# Designing a nanobody against precorrin-2 dehydrogenase

The target is precorrin-2 dehydrogenase from the Terrabacteria group.

Target sequence: MSYYPVMLDLRGRPVLFVGGGWETEAKVRGLLEAGARVTLLSPREHPGLEALALEGSLTWLRRGYRRGDLAGFALVFSHPPDRSLNAPVAEEARERGVWLNAVDDPARCDFILPAAHRQGDLVVAVSTGGAAPALGVRIRQRLAREYGPEYAEYLRLLRSFRPLVLRAYPHDFEARRAAWYRMVDSPALERVALGEVEAAREVLLRALRQQHPPHPPQPPQECPQGCPQEQEQSTLAAAPAPAAAAAAASEATP

Starting nanobody, numbered sequentially rather than by an antibody scheme: QVQLQESGGGVVGPGGSLRLACAFSGRTDILNAVAWFRQTPGEERDFVAAITLSSGFASYGDFVEGRFTITRDNAKNTVNLQMNFLKPEDTADYYCAAVDGPDSADEFDYWGQGTQVTVSS

Computed backbone of the complex, before any changes:
């Protein structure tokens, strides 16, 4: 099965969670952290969610699903303890055109929750299209070793430089792009990894202030015919990944 | 990173009881939930029970029918499965598994090596 990868902006969006399964507390907290307006339907106790409901951060209807409950929601999760409830929820979701994730029921899902590695704002999602879920787990584990907790602080630091870069180069897109590459190619991440955040900041400031290094024009003559590249290529402001994913030896599966 | 070790398996007569334990070690601070699965040869793994480590919320597979109780002891980094009124169809290899954080894809990240439960007829 082929999935199209997206990162959803759920801030302020109404999301229905038909809960009661063991996953309920963690998934509801994750949706709330993404800024969704979550309504939980569950007659079960969820001790980890009580404070959130009392303070109004979560709307909790202490009952099970009833037909009609999907009205007005942008996205629906069905994670009930009795998985047979997925069928009527999916039927209503299809009738309303609302996208559904149904636990343990890929045939009824309109989208999946992939394995993800998260470090602050860095999110790497892994899908094998259902071909090899265990491979996805192993890839996520490798990513966790390669992209450690230092990336959360590193991204906070890089984000704090966005207004500085704009102020330094307010009208020159290419200068801003070049500055970002100097910054992400600098050793600032290694400083963050050592817990030396102020030293990392100084490294970034130095990279920002460095003028465009003069490049000798590289000849385009590596083509047997003259390369037809005559104008600046359109560049996306995506920073290159700092390291290749390491191919760790895999362990036997359980 | 995280290691899981099962114990408590064995042979018991019908109607008997066993208590399985799952001890986890390593970076246990990242764990969200621990579950038990069982498997007979040639079949897919069946979900038995799961417990969230932060709140103690427990969930059970349908075939459990109130016979098993999952509990946690966060101070000892263990999760226990009390199995009562065992039937011959409960004979299987029992595995514990753990999930690290809310971003899992409904797949468990860590698995133990299993402990055999045999309910003699």
């Amino acid at each position: 099965m082929s999935y199209y990868p997206v990162m959803l902006d759920l801030r302020g969006r109404p999301v229905l969670f038909v809960g009661g399964g063991w996953e309920t507390e963690a998934k509801v907290r994750g949706l709330l952290e993404a800024g969704a307006r979550v309504t939980l339907l569950s007659p079960r106790e969820h001790p980890g969610l009580e404070a959130l409901a009392l303070e109004g951060s979560l709307t909790w209807l202490r009952r099970g699903y009833r037909r009609g409950d999907l009205a007005g929601f942008a996205l629906v999760f069905s994670h009930p303890p009795d998985r047979s409830l997925n069928a009527p929820v999916a039927e209503e979701a299809r009738e309303r055109g609302v996208w559904l994730n149904a636990v343990d029921d890929p045939a009824r899902c309109d989208f999946i929750l992939p394995a993800a590695h998260r470090q602050g704002d860095l999110v790497v999602a892994v899908s094998t299209g259902g071909a090899a879920p265990a491979l996805g787990v192993r890839i996520r584990q490798r990513l966790a070793r390669e992209y450690g907790p230092e990336y959360a602080e590193y991204l906070r630091l890089l984000r704090s430089f966005r207004p500085l870069v704009l102020r330094a180069y307010p009208h020159d897109f290419e200068a801003r792009r070049a500055a970002w590459y100097r910054m992400v190619d600098s050793p600032a991440l290694e400083r963050v990894a050592l817990g030396e955040v102020e030293a990392a900041r100084e490294v970034l400031l130095r990279a920002l202030r460095q003028q465009h290094p003069p490049h000798p024009p590289q000849p385009p003559q590596e083509c047997p015919q003259g390369c037809p590249q005559e104008q600046e290529q359109s560049t996306l402001a995506a920073a290159p990944a700092p390291a290749a994913a390491a191919a760790a030896a895999s362990e036997a599966t359980p | 990173q995280v290691q899981l070790q099962e114990s408590g398996g064995g042979v018991v007569g019908p109607g008997g009881s066993l208590r399985l334990a799952c001890a986890f070690s390593g970076r246990t601070d990242i764990l969200n939930a621990v579950a038990w699965f069982r498997q007979t040869p040639g079949e897919e793994r069946d979900f038995v029970a799961a417990i969230t480590l932060s709140s103690g919320f427990a969930s059970y597979g349908d075939f459990v029918e109130g016979r098993f109780t999952i509990t946690r002891d966060n101070a000892k980094n263990t999760v226990n499965l009390q199995m009562n009124f065992l039937k011959p169809e409960d004979t299987a290899d029992y595995y514990c598994a753990a999930v690290d954080g809310p971003d899992s894809a409904d797949e468990f990240d860590y698995w133990g090596q299993g402990t055999q439960v045999t309910v003699s007829s």

All structures and outcomes here are computed rather than measured, and reflect how a structure prediction model rates each variant's interface.

## 1. T52V/S104E/D109E

T52V/S104E/D109E is a better predicted binder than the starting nanobody, which the model cannot place reliably on the target. In CDR3, E109 now forms a salt bridge with target R140 and rests against target V137. The other new residues make only glancing contact: V52 in CDR2 with target W22 and E25, and E104 in CDR3 with target K27 and R118.

Glutamate reaches one methylene farther than aspartate, which may help it meet R140, but the effects of the three changes cannot be separated. All are carried forward.

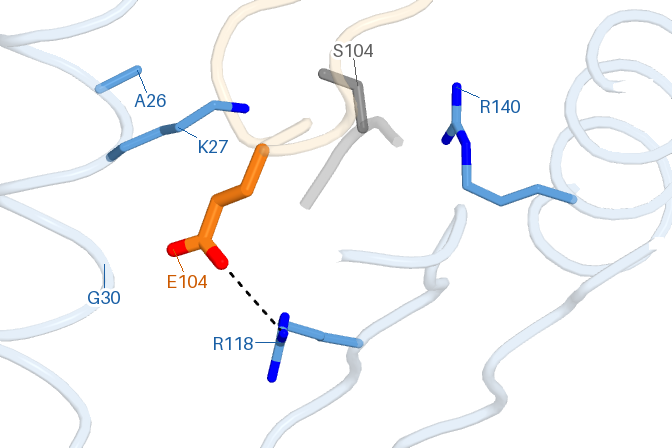
S104E near target K27, R118 and R140, with the old side chain in gray, the new one in orange and target residues in blue. These views use one predicted model apiece and draw its polar contacts as dashes; some don't hold up in repeat predictions, and the text doesn't count them.

## 2. S59Q

S59Q is predicted to be very helpful. In CDR2, serine simply lies against target W22, whereas glutamine contacts both G21 and W22 and hydrogen-bonds to the W22 backbone. The longer amide side chain plausibly reaches a main-chain partner that serine cannot.

The surrounding interface shifts too. Binder V52 settles against target W22, while binder F47 leaves it and binder E107 loses its packing against target P133. Binder D62 also moves away from target D82, which may ease repulsion between the two acids. Q59 is kept.

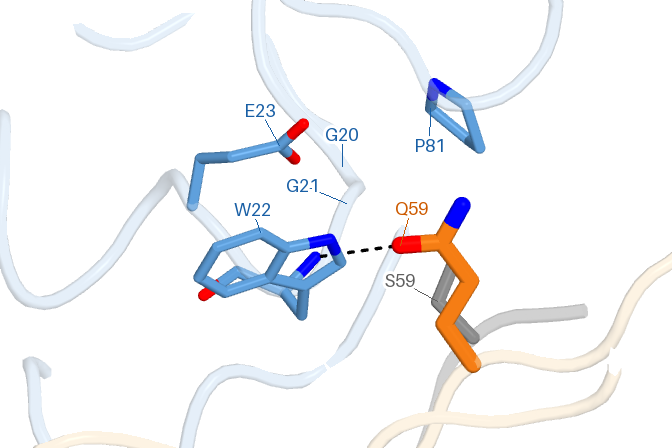
S59Q beside target G20, G21, W22, E23 and P81.

## 3. N32Y

Adding N32Y gives a better predicted binder. The CDR1 asparagine only grazes target W22 and A26, but tyrosine packs against both and hydrogen-bonds to their backbones. Its broad ring and polar tip seem well suited to this spot, where a target loop runs into a helix and offers both nonpolar surface and accessible main chain. This candidate becomes the best design so far.

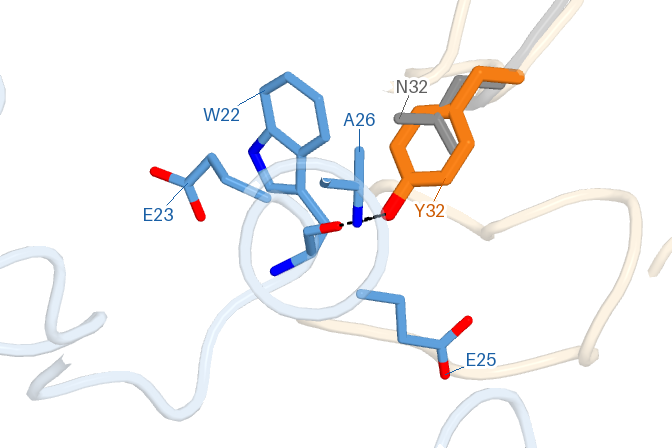
N32Y with target W22, E23, E25 and A26.

## 4. A50T/S55N/E104P

The A50T/S55N/E104P candidate is a much poorer predicted binder, and the model finds no dependable placement for it. In the best design so far, A50 sits against target W22, S55 hydrogen-bonds to target E25 and touches P47, and E104 skims target K27 and A116.

A branched threonine might crowd the tryptophan, asparagine might miss the serine's hydrogen bond, and proline might bend CDR3. Without a reliable complex these remain guesses. None of the changes is kept.

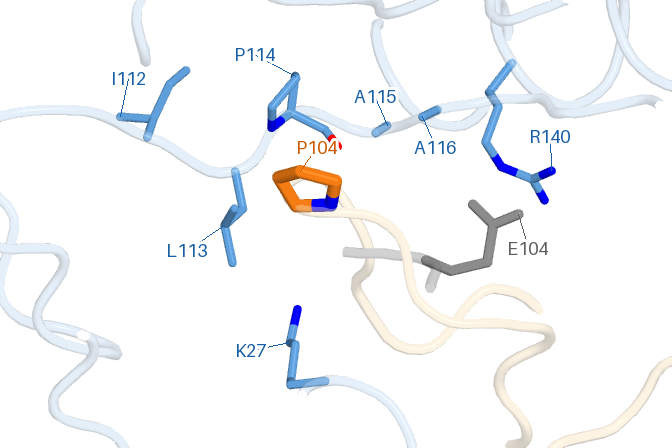
E104P, with the variant superimposed on the earlier design's pose, near target K27, L113 and A116.

## 5. Y32S/A50T/A105K

Together, Y32S/A50T/A105K are predicted to be very harmful, and the binding position again becomes uncertain. Serine lacks the ring and reach with which Y32 engages target W22 and A26. Threonine adds bulk beside target W22, and lysine puts a long, charged chain where A105 lightly brushes target L113.

Candidates 4 and 5 share A50T, which makes it a suspect, although it is not tested alone. The best design so far stands.

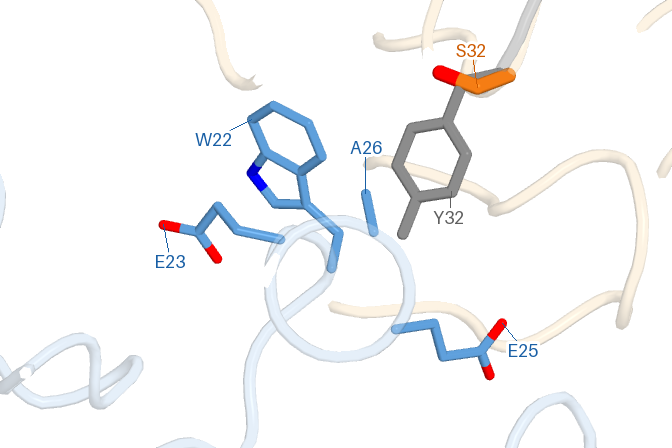
Y32S, with the variant overlaid on the earlier design's pose, beside target W22, E23, E25 and A26.

## 6. F57V

F57V alone makes a much poorer predicted binder. The CDR2 phenylalanine spans two target loops, touching G21 and W22 in one and R44, E45, H46 and P47 in the other. Valine retains only P47, and binder S55 loses its hydrogen bond to target E25.

Binder Q59 gains packing against target W22 and P81, and binder D106 moves away from the like charge of target E23, but this does not compensate. The likely reading is that the site needs the breadth of a ring, and a small hydrophobic group is not enough. F57 stays.

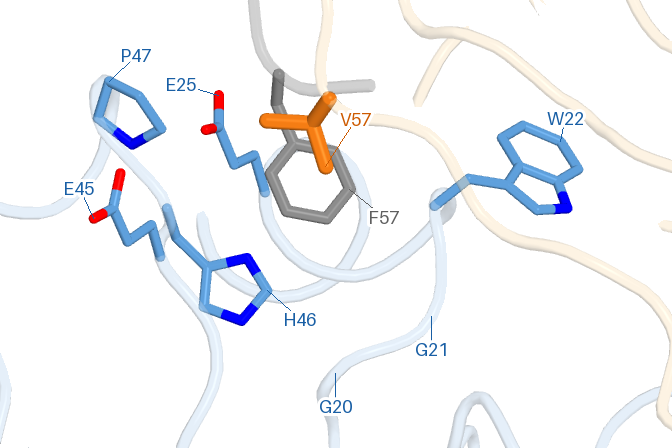
F57V among target G21, W22, E25, E45, H46 and P47.

## 7. A50Y/F57H/E109K

With A50Y/F57H/E109K, the nanobody is a far poorer predicted binder and has no trustworthy modelled complex. Tyrosine is much larger than the alanine that fits against target W22. Histidine offers a smaller, more polar ring where F57 bridges the target loops. Lysine reverses the charge that pairs E109 with target R140, so attraction could become repulsion. Any of these could contribute, and all are dropped.

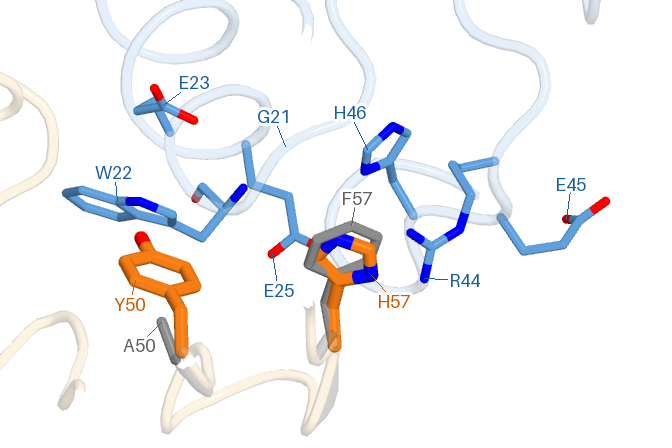
F57H and A50Y, with the variant placed on the earlier design's pose, near target G21, W22, R44, E45 and H46.

## 8. A33I

The single change A33I is predicted to be strongly harmful. Alanine and isoleucine at this CDR1 position both contact target W22, so the contacts do not explain the loss. One possibility is that the larger, branched side chain disturbs the close fit around the tryptophan. Alanine is retained.

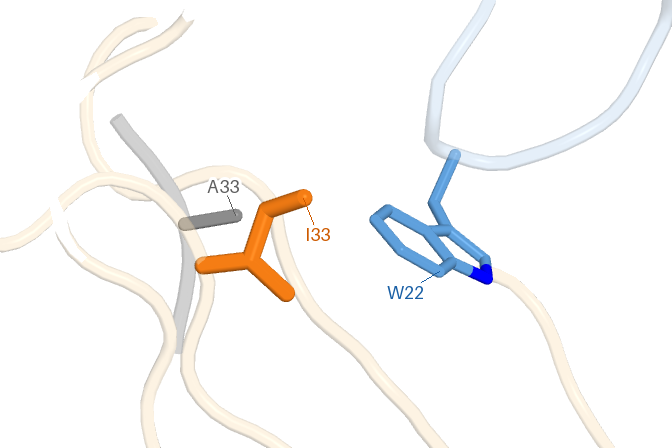
A33I next to target W22.

## 9. S55W

S55W yields a much poorer predicted binder. Tryptophan spreads over target E25, E45, H46 and P47, but gives up the hydrogen bond that serine makes to E25. Meanwhile, binder F57 loses target E45 and H46, and binder Y32 loses its hydrogen bond to the target A26 backbone. Binder Q59 picks up target P81, while binder D62 approaches the like-charged target D82.

The indole appears to compete for surface that F57 already covers, so broader contact at one position comes at its neighbours' expense. The change is discarded.

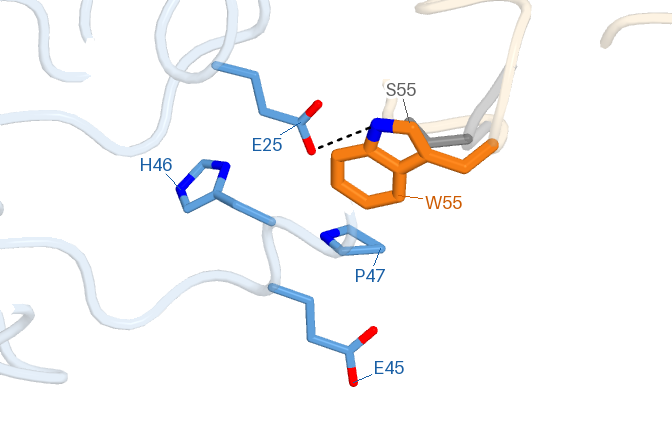
S55W, with the old binder superimposed on the new pose, against target E25, E45, H46 and P47.

## 10. Q59S/F108Y/E109S

The combination Q59S/F108Y/E109S is predicted to be very harmful, leaving the model unsure where the nanobody sits. It removes both the glutamine that hydrogen-bonds to the target W22 backbone and the glutamate that pairs with target R140. It also adds a hydroxyl to F108, a CDR3 ring lying against target W22.

Candidate 2 suggests that returning to S59 is costly, but the share of each change here is unknown. None is carried forward.

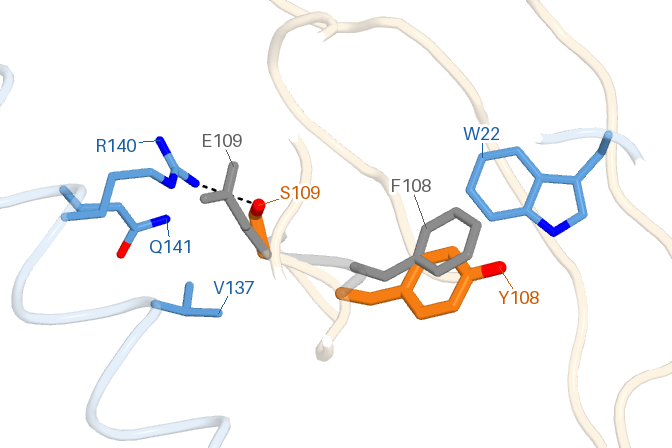
E109S and F108Y with target W22, V137, R140 and Q141.

## 11. Y32V/D103S/E107R

Y32V/D103S/E107R is a poorer predicted binder than the best design so far. Valine only just reaches target A26, without tyrosine's packing and backbone hydrogen bonds, and binder P102 also loses its packing against A26.

The CDR3 changes lie at the margins. S103 grazes target P114, A115 and A116 where D103 has no lasting partner, and R107 gives up the faint contact of E107 with target P133. Losing tyrosine is the most plausible cause, consistent with candidate 3, though it is not isolated here. The candidate is set aside.

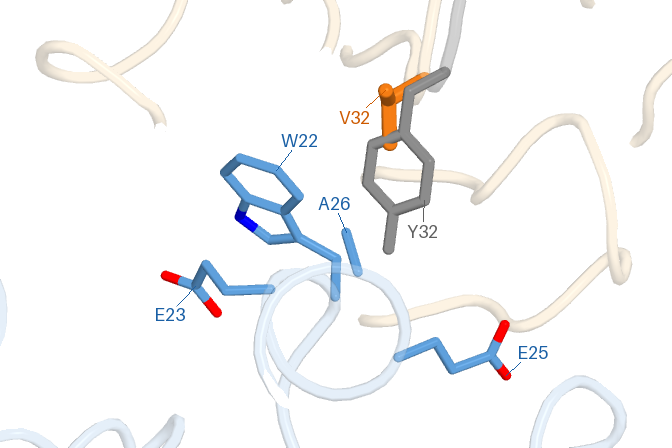
Y32V beside target W22, E23, E25 and A26.

## 12. E104Y/A105V/F108Y

Changing CDR3 by E104Y/A105V/F108Y gives a far poorer predicted binder, with no reliable binding orientation. Beforehand, E104 has only slight contact with target K27 and A116, as A105 does with target L113, while F108 packs against target W22.

The added bulk may reshape the loop, or the hydroxyl at 108 may fit badly near the tryptophan. F108Y also appears in candidate 10, but with other changes there too, so its own effect is unresolved. All three changes are dropped.

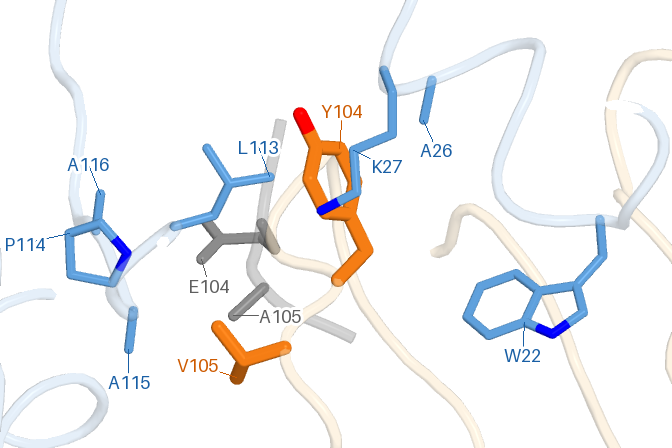
E104Y and A105V, with the variant overlaid on the earlier design's pose, near target K27, L113 and A116.

## 13. Q59S/P102G/D106N

Q59S/P102G/D106N is predicted to be highly harmful. S59 loses the backbone hydrogen bond and hardly meets target W22. G102 exchanges proline's packing against target A26 for a light touch on A116, and probably loosens CDR3. N106 avoids the like-charge pairing of D106 with target E23 and packs against target W22 and K27, but the salt bridge to K27 becomes a hydrogen bond.

Elsewhere, binder F47 meets target W22, binder D103 meets target R140, and binder E104 forms a salt bridge with target R118. These gains apparently do not offset the losses, and the best design so far is unchanged.

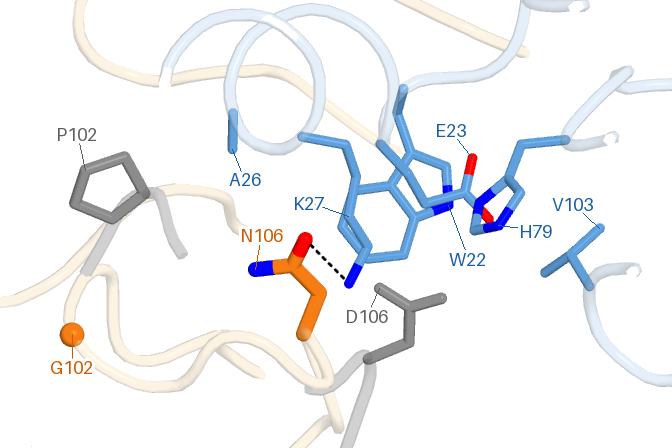
D106N and P102G with target W22, E23, A26 and K27.

## 14. A105Q

A105Q is predicted to be harmless, with no clear benefit. Alanine brushes target L113, whereas glutamine lies against target P133, and binder E109 gains a hydrogen bond to target Q141. The position seems to tolerate a longer polar side chain, though the contacts do not show why it brings no gain. A105 is kept.

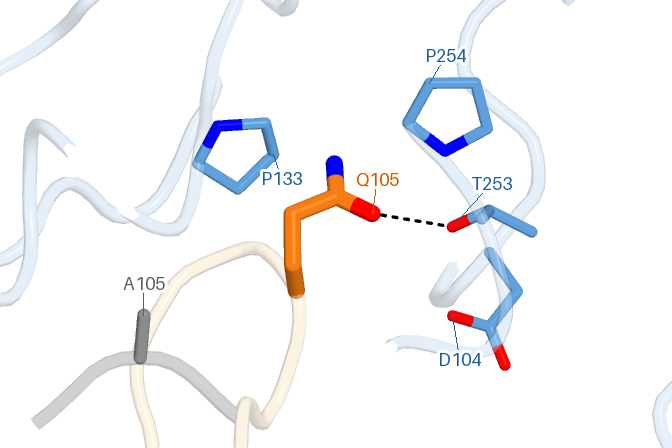
A105Q, with the old binder overlaid on the new pose, near target D104, P133, T253 and P254.

## The final design

The best design overall is candidate 3, which carries N32Y/T52V/S59Q/S104E/D109E. It is a far better predicted binder than the starting nanobody, and its interface is modelled with confidence.

Final sequence: QVQLQESGGGVVGPGGSLRLACAFSGRTDILYAVAWFRQTPGEERDFVAAIVLSSGFAQYGDFVEGRFTITRDNAKNTVNLQMNFLKPEDTADYYCAAVDGPDEADEFEYWGQGTQVTVSS

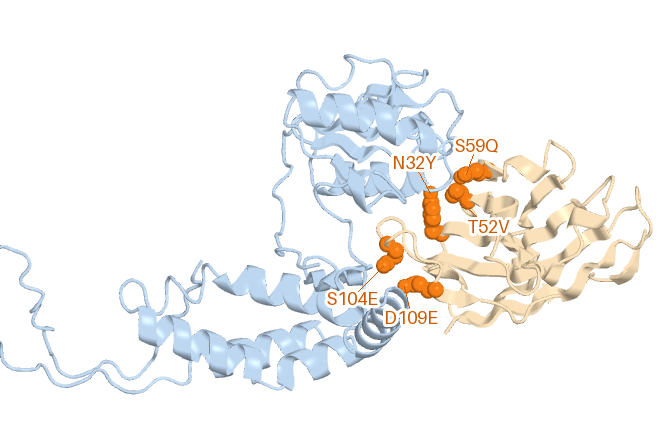
The whole final complex, with the target in pale blue, the binder in pale orange and side chains that differ from the start as orange spheres.

## What this target wants from a binder

The predictions favor a close fit around target W22, made by small A33 and A50, aliphatic V52 and V99, and aromatic Y32 and F108. They also favor side chains that reach the target backbone there, with Q59 and Y32 each supported by a single change. Alongside, they prefer the broad ring of F57 across the target loops and a small hydrogen-bonding S55 at target E25, while the binder's A58 backbone bonds to target R44.

In CDR3, the favored design pairs acids with target bases: D100 and E109 with R140, and D106 with K27. Binder P102 adds packing against target A26. These roles are less certain, because none is tested alone.

The predictions argue against extra bulk at binder positions 33 and 55 and against shrinking F57. More tentatively, the combined changes warn against enlarging A50, adding a hydroxyl to F108 or removing the CDR3 salt bridges. New contacts are not expected to help when they displace those that already carry the interface.